# Fitting a minibinder to the strands and loops of an Rrf2 regulator

The surface covered by this 63-residue minibinder lay on an Rrf2 family transcriptional regulator from Bacillota. Short strands offered methionine, alanine and leucine side chains, and around them ran a more polar rim of lysines, asparagines, glutamine and acidic residues. All structures and binding outcomes described here were computer predictions, not measurements.

Target sequence: MAYSTALSQGISILLYVHSYTEKNCHNYLSTKVISEQLNIPVPTTVKVIRNLNNAKLTMAKEGAKGGILLAQPLSEITMLDVFLAVEPGKDLFKIHTDVKLQGQDVDDVKQKVIHHLEGAEIAMQNYLKEIRLTDLFHEEKKG

Starting binder: PIPPLDEGIALPRYGMEELRRFYAKPGPPSEKDRYLLRTFWNMWRDEVDRHPELKAALERALQ

Predicted complex (target, then binder):
Amino acid sequence: MAYSTALSQGISILLYVHSYTEKNCHNYLSTKVISEQLNIPVPTTVKVIRNLNNAKLTMAKEGAKGGILLAQPLSEITMLDVFLAVEPGKDLFKIHTDVKLQGQDVDDVKQKVIHHLEGAEIAMQNYLKEIRLTDLFHEEKKG
Amino acid sequence: PIPPLDEGIALPRYGMEELRRFYAKPGPPSEKDRYLLRTFWNMWRDEVDRHPELKAALERALQ
Repeated sequence: MAYSTALSQGISILLYVHSYTEKNCHNYLSTKVISEQLNIPVPTTVKVIRNLNNAKLTMAKEGAKGGILLAQPLSEITMLDVFLAVEPGKDLFKIHTDVKLQGQDVDDVKQKVIHHLEGAEIAMQNYLKEIRLTDLFHEEKKG
Repeated sequence: PIPPLDEGIALPRYGMEELRRFYAKPGPPSEKDRYLLRTFWNMWRDEVDRHPELKAALERALQ
């Protein structure tokens, strides 16, 4: 049930791709370079980038002249966007529903547990939704 | 609609789907739509240049 490191890895990859593209407008980062510079194992880097591509946060071209670019402006990407892309498990909490106890009181408690866990998940998502990736570095502080 | 492309060209389905989605929307293109299409064109510029119908569609979408 613990979150993987995929969220922080996805954020780091997006920020690195952004920074690299700002400095090297005609060159693309490769998966190998990203893996080396961020110290993320290659298989993990491939998986995270595939998830980012599927969510339309990045675009990738294979081959010697290929690489990875952002598919959205960094200012339009929230931490929630990255979370939803890289955490394929939809539910924050897995709810045990197959209890042997019976009765209306048991059902009422189960519904209250479900209700409050869903509320906690919504609260977490609302928090992440308000944080844009541009909030995480100095460009946001100039004004 | 977007003309079909020659089957011998390995363009990403993702970029073509986004171009089609762009043309399905009413109204002016959003900044996100334009950014995504520019990234697609940038990465596959040689392939786009070989397909005048696709190039014209991208030009219209980005004007």

At the start, the binder's second helix lay across the strands. Its Leu36, Thr39, Phe40 and Met43, along with Trp44 in the following loop, gathered around the target's Met59. Binder Lys32 and Tyr35 met the target loop carrying Gln72, while the binder's first helix faced target Lys56. Each design was made from the best one so far, the incumbent, and compared with it.

## Along the second helix

The binder with K32R and F40Y was a weaker predicted hit than the incumbent. Lys32 had rested against target Gln72 and Glu76, and Phe40 against target Met59. Arginine kept the charge in a broader group, while tyrosine brought a hydroxyl to a nonpolar contact. The design had no reliable pose, and either substitution could have been responsible.

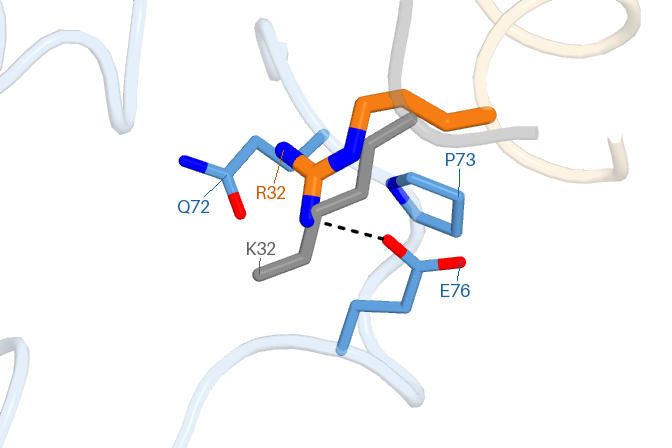
K32R beside target Gln72, Pro73 and Glu76, with the old side chain in gray, the new one in orange and target residues in blue. The close-ups each come from a single predicted structure, whose polar contacts are dashed; the text goes by what most predictions agree on, which may be fewer bonds.

A design carrying Y35Q and F40M was expected to come out behind the incumbent. Tyr35 had lain along the target from Leu70 to Pro73, and Phe40 had covered part of target Met59. Both rings gave way to flexible chains, which may have supplied less well-shaped packing, although no dependable placement emerged to show it.

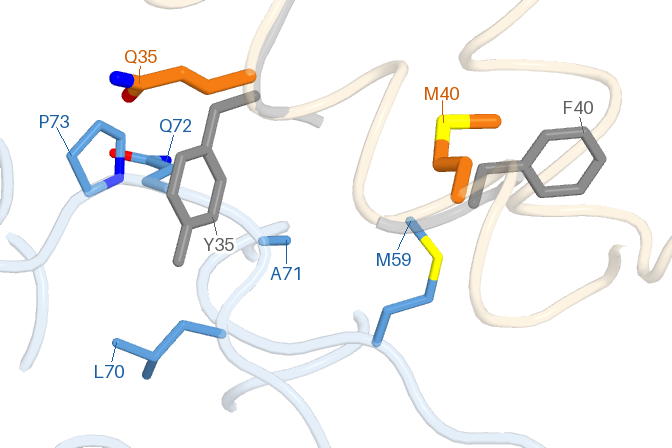
Y35Q and F40M laid onto the earlier design's pose, with target Met59 and Leu70 through Pro73.

Against the target, the E18D and K32I variant was predicted to perform worse than the incumbent. Glu18, on the first helix, had formed a salt bridge with target Lys56, and aspartate offered the same charge with less reach. Isoleucine put a branched hydrocarbon where Lys32 had met the polar target residues Gln72 and Glu76. How this design would sit remained uncertain.

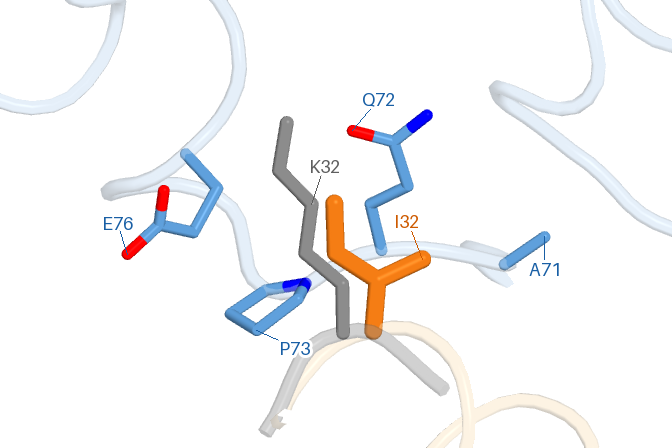
K32I superimposed on the earlier pose, near target Ala71, Gln72, Pro73 and Glu76.

Applied to the incumbent, Y35Q and M43Y disfavored predicted binding. Met43 had nestled among target Tyr28, Met59, Ala60, Lys61 and Leu69, with a backbone hydrogen bond to Lys61. A rigid ring might fit poorly where methionine could bend, but the pose was unresolved and the Tyr35 ring had been removed too.

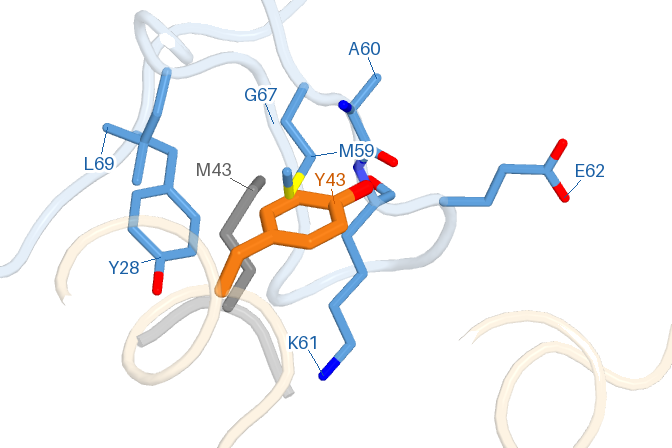
M43Y overlaid on the earlier pose, among target residues including Tyr28, Met59, Lys61 and Leu69.

## Around the target's Lys56

With R21E and L36Y in place, the modelled target was engaged better than by the incumbent. Arg21, on the first helix, had held a positive charge near target Lys56. Glutamate made no steady contact but presumably relieved that repulsion. On the second helix, Leu36 had touched only target Met59, whereas the longer tyrosine also reached Lys56 and Ala71. Either change could have helped, and both were carried forward.

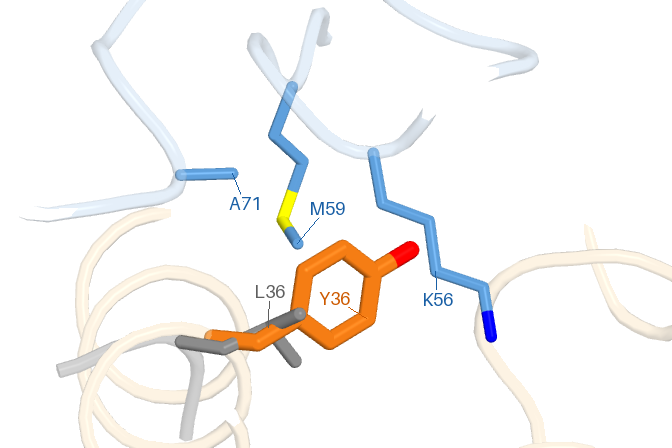
L36Y with target Lys56, Met59 and Ala71.

The binder with E18Q and F22V was a stronger computed hit than the new incumbent. Glu18 had by then lost its steady contact, and the neutral glutamine lay against target Lys56 and hydrogen-bonded to it. Neither phenylalanine nor valine at binder position 22 consistently touched the target. Elsewhere, binder Glu47 lost its salt bridge to target Lys61. The new hydrogen bond was a plausible contributor, though not isolated, and both substitutions were kept.

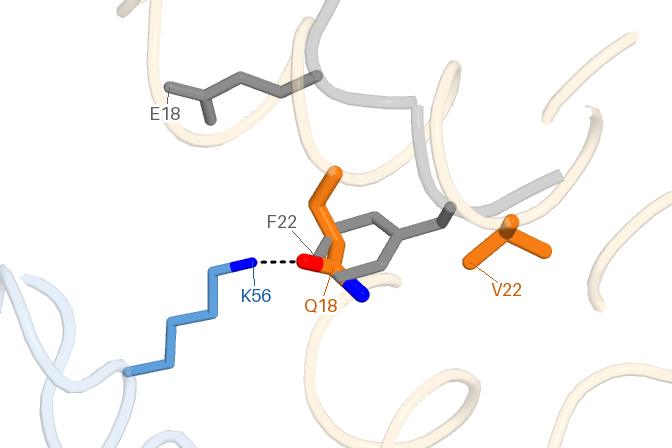
E18Q and F22V shown with target Lys56.

## The Met59 patch and its edges

A design with Y36F and W44N was expected to come out far behind the incumbent. Tyr36 had spanned target Lys56, Met59 and Ala71, while Trp44 leaned on target Lys61. The pair removed a hydroxyl from one site and replaced a broad ring with a small amide at the other, and no trustworthy pose remained.

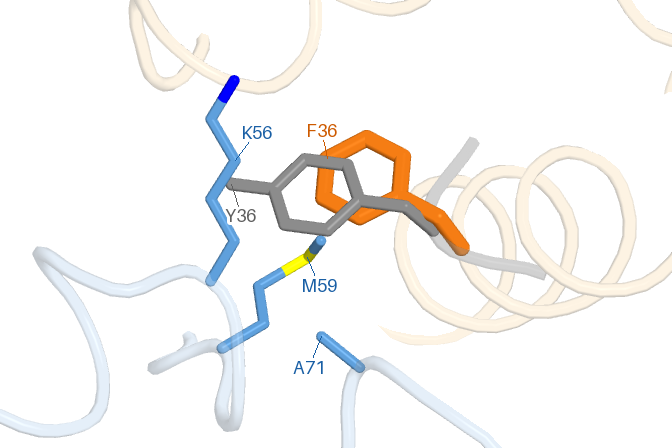
Y36F beside target Lys56, Met59 and Ala71.

The Y36I variant performed far worse against the target than the incumbent in the prediction. This substitution stood alone, so the loss belonged to position 36. Isoleucine is shorter than tyrosine and branches close to the backbone, and it probably could not span target Lys56, Met59 and Ala71 as the ring had. The binder could no longer be placed with confidence.

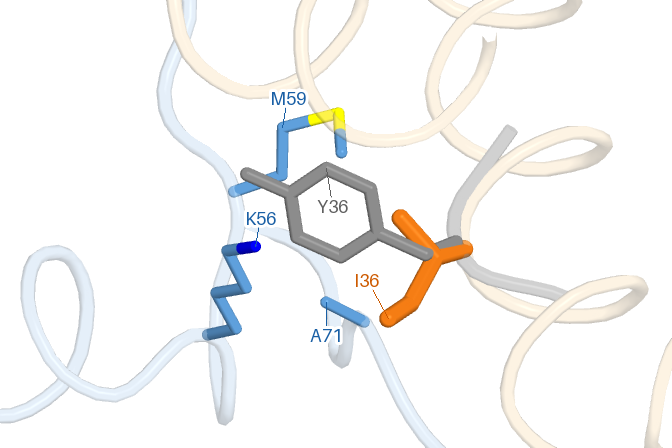
Y36I next to target Lys56, Met59 and Ala71.

Introduced together, Q18R and Y35F strongly disfavored modelled binding. Gln18 had hydrogen-bonded to target Lys56, and arginine would have brought a like charge toward that lysine. Phenylalanine kept the ring that had met target Ala71, Gln72 and Pro73 but lacked the hydroxyl. Repulsion was a reasonable suspect, with no settled pose to confirm it.

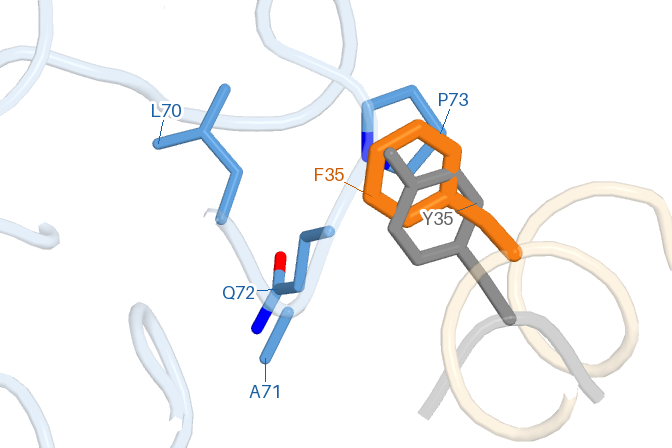
Y35F alongside target Leu70, Ala71, Gln72 and Pro73.

With Y35I and Y36F in place, predicted engagement was far worse than with the incumbent. Between them, the neighboring tyrosines had covered target Lys56, Met59 and Ala71 through Pro73. The design lost one ring and both hydroxyls and found no convincing position, so the cost could not be divided between the sites.

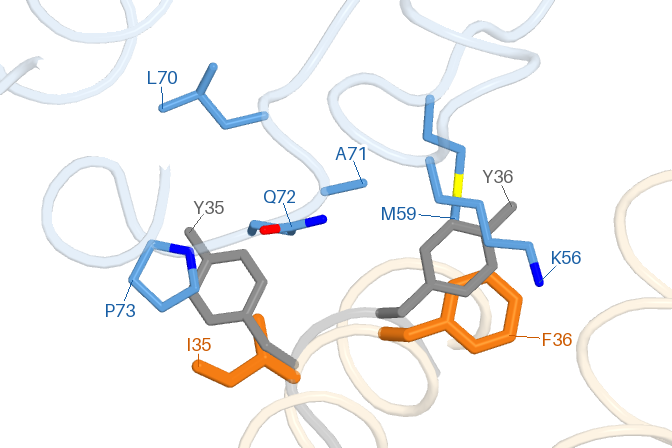
Y35I and Y36F laid onto the earlier pose, with target Lys56, Met59 and Leu70 through Pro73.

The binder with T39L and W44Q was a much weaker predicted hit than the incumbent. The small Thr39 had fitted against target Met59 and Leu69, where leucine may have been too bulky. Glutamine also removed the flat face that Trp44 had offered to the hydrocarbon stem of target Lys61. The resulting complex was too uncertain to reveal new contacts.

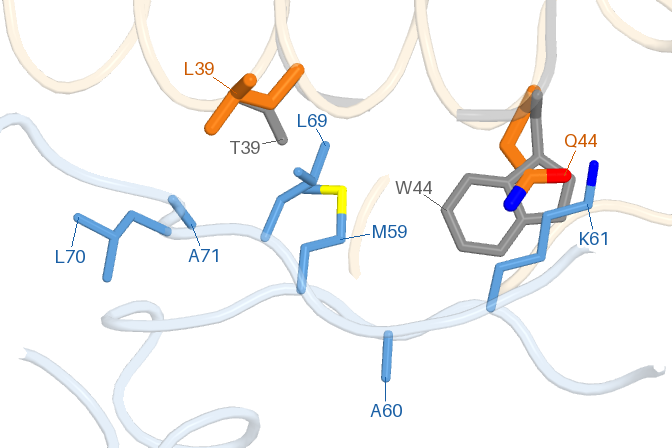
T39L and W44Q on the earlier pose, with target Met59 through Lys61 and Leu69 through Ala71.

A design combining Y36F and W44H was expected to finish behind the incumbent. Phe36 still reached target Lys56, Met59 and Ala71, His44 still rested on target Lys61, and binder Asn42 gained a backbone hydrogen bond to target Tyr28. These contacts did not explain the decline. The design did fare better than Y36F with W44N, from which it differed only at position 44, suggesting that a ring suited that spot better than a small amide.

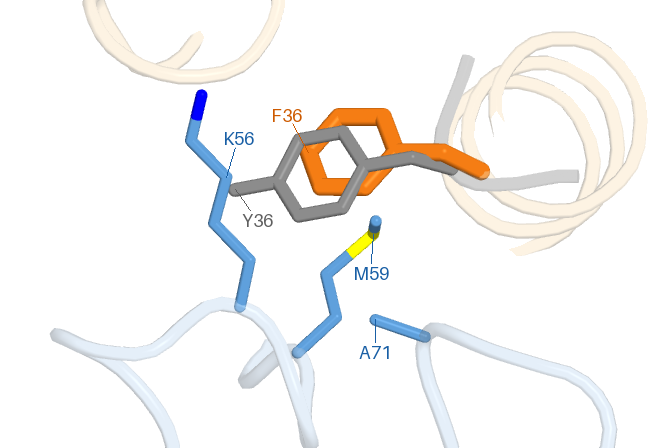
Y36F shown against target Lys56, Met59 and Ala71.

Against the target, the T39F and F40V variant was computed to perform far worse than the incumbent. Both original residues had touched target Met59, and Thr39 also met Leu69. Enlarging the small residue while shrinking the large one probably spoiled the helix's fit to the strands, even though both replacements were hydrophobic. No clear binding arrangement emerged.

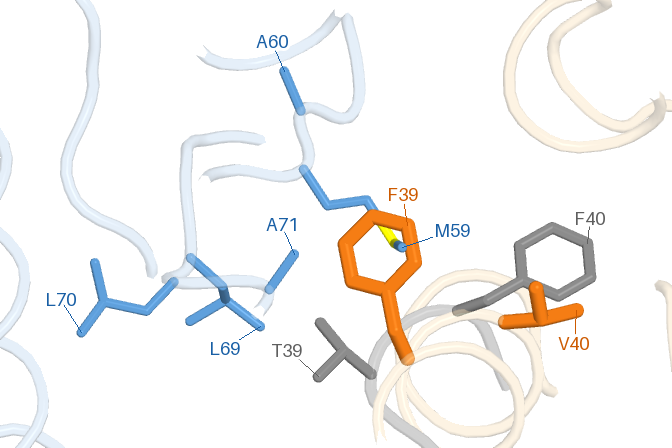
T39F and F40V overlaid on the earlier pose, with target Met59, Ala60 and Leu69 through Ala71.

## The Gln72 loop and the binder's first helix

Applied to the incumbent, K32L and Y35W heavily disfavored predicted binding. Lys32 had lain against target Gln72, and Tyr35 against Ala71 through Pro73. Leucine removed a charge and tryptophan added bulk, perhaps a poor combination for this partly polar loop, though the design's placement was too doubtful to tell.

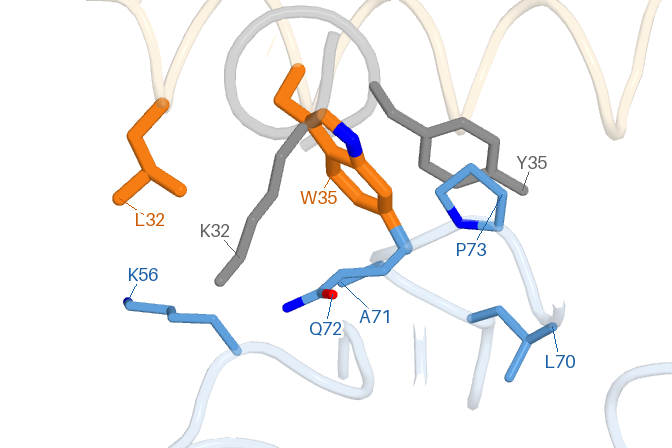
Y35W and K32L with target Lys56 and Leu70 through Pro73.

With G15V and Y35N in place, the target was predicted to be engaged better than by the incumbent. Asn35 gave up the tyrosine's contact with target Ala71, stayed against Gln72 and Pro73, and added a hydrogen bond to Gln72. Val15 just grazed target Met59, where glycine had made no steady contact.

Other contacts along the first helix shifted too. Binder Tyr14 moved from target Met59 to Asn53, and binder Gln18 exchanged its hydrogen bond to target Lys56 for bonds to the backbone of Asn53 and Asn54. The gain could have come from either helix, and both substitutions passed into the incumbent.

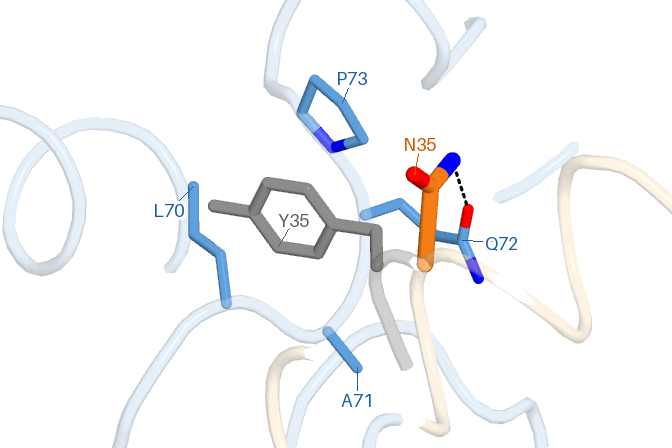
Y35N beside target Leu70, Ala71, Gln72 and Pro73.

The binder with Q18G was a stronger predicted hit than the incumbent. Glutamine had bonded to the backbone of target Asn53 and Asn54 and pressed against Lys56, while glycine only brushed that lysine. Binder Tyr36 also lost its contact with target Ala71. Those losses did not account for the improvement, although removing the side chain may have let the helices settle more comfortably. Gly18 was retained.

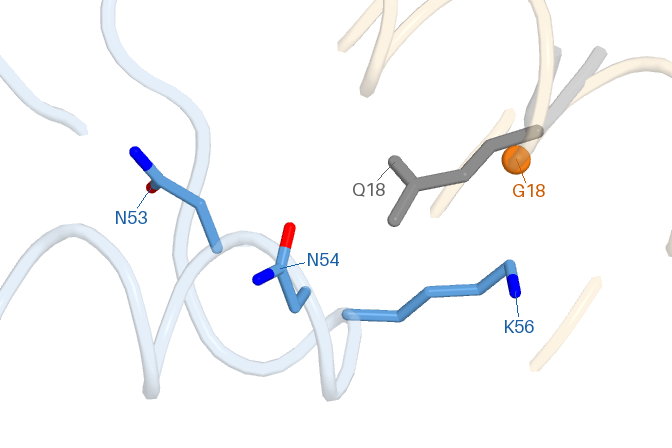
Q18G with target Asn53, Asn54 and Lys56.

A design with E21W and W44D was expected to fall far behind the incumbent. Glu21 had by now formed a salt bridge with target Lys56, which tryptophan could not replace. Trp44 had covered target Met59 and Lys61, and aspartate offered little packing surface despite its opposite charge to the lysine. Either loss could have explained the absence of a reliable pose.

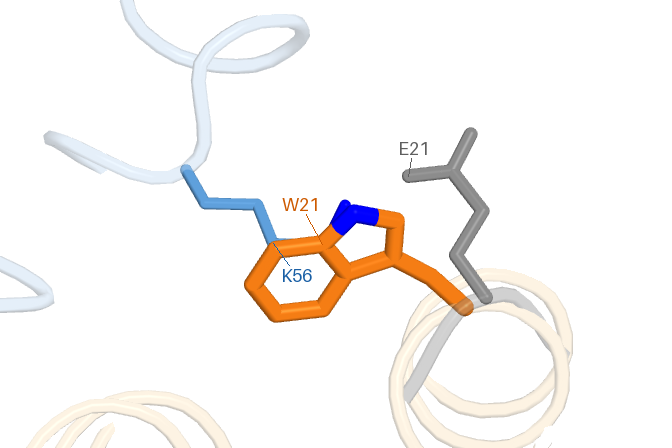
E21W superimposed on the earlier pose, beside target Lys56.

## The interface as a whole

The best design was the one that added Q18G. Relative to the start it carried G15V, E18G, R21E, F22V, Y35N and L36Y. Its predicted binding was far better, and its interface was modelled with confidence.

Final binder: PIPPLDEGIALPRYVMEGLREVYAKPGPPSEKDRNYLRTFWNMWRDEVDRHPELKAALERALQ

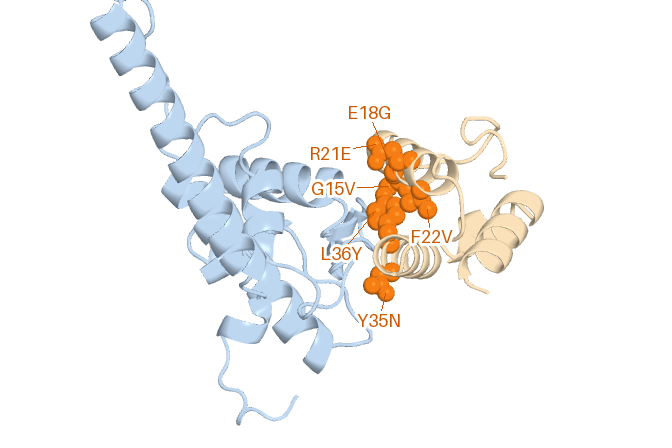
The whole final complex, with the target in pale blue, the binder in pale orange and side chains that differ from the start as orange spheres.

The predictions favored a largely hydrophobic center around target Met59, built from binder Tyr36, Thr39, Phe40, Met43 and Trp44. The clearest evidence was at position 36, where tyrosine far outperformed isoleucine. Paired substitutions suggested keeping aromatic faces at 40 and 44, a flexible methionine at 43, and a small residue at 39, whose threonine also hydrogen-bonded to the backbone of target Leu70.

At the rim, the favored design used polar partners. Binder Glu21 paired with target Lys56, binder Lys32 with target Asp81, and binder Asn35 hydrogen-bonded to target Gln72 and Glu76. Binder Tyr14, never varied, rested on target Asn53 and bonded to the backbone of Ala60. At binder position 18, glycine was preferred to glutamine despite making fewer contacts.

The predictions argued against positive charge near target Lys56, bulk at binder position 39, hydrocarbon replacements for Lys32, and smaller polar replacements for Trp44. Each of those cautions came from designs with two substitutions, so they were less certain than the preferences for Tyr36 and Gly18.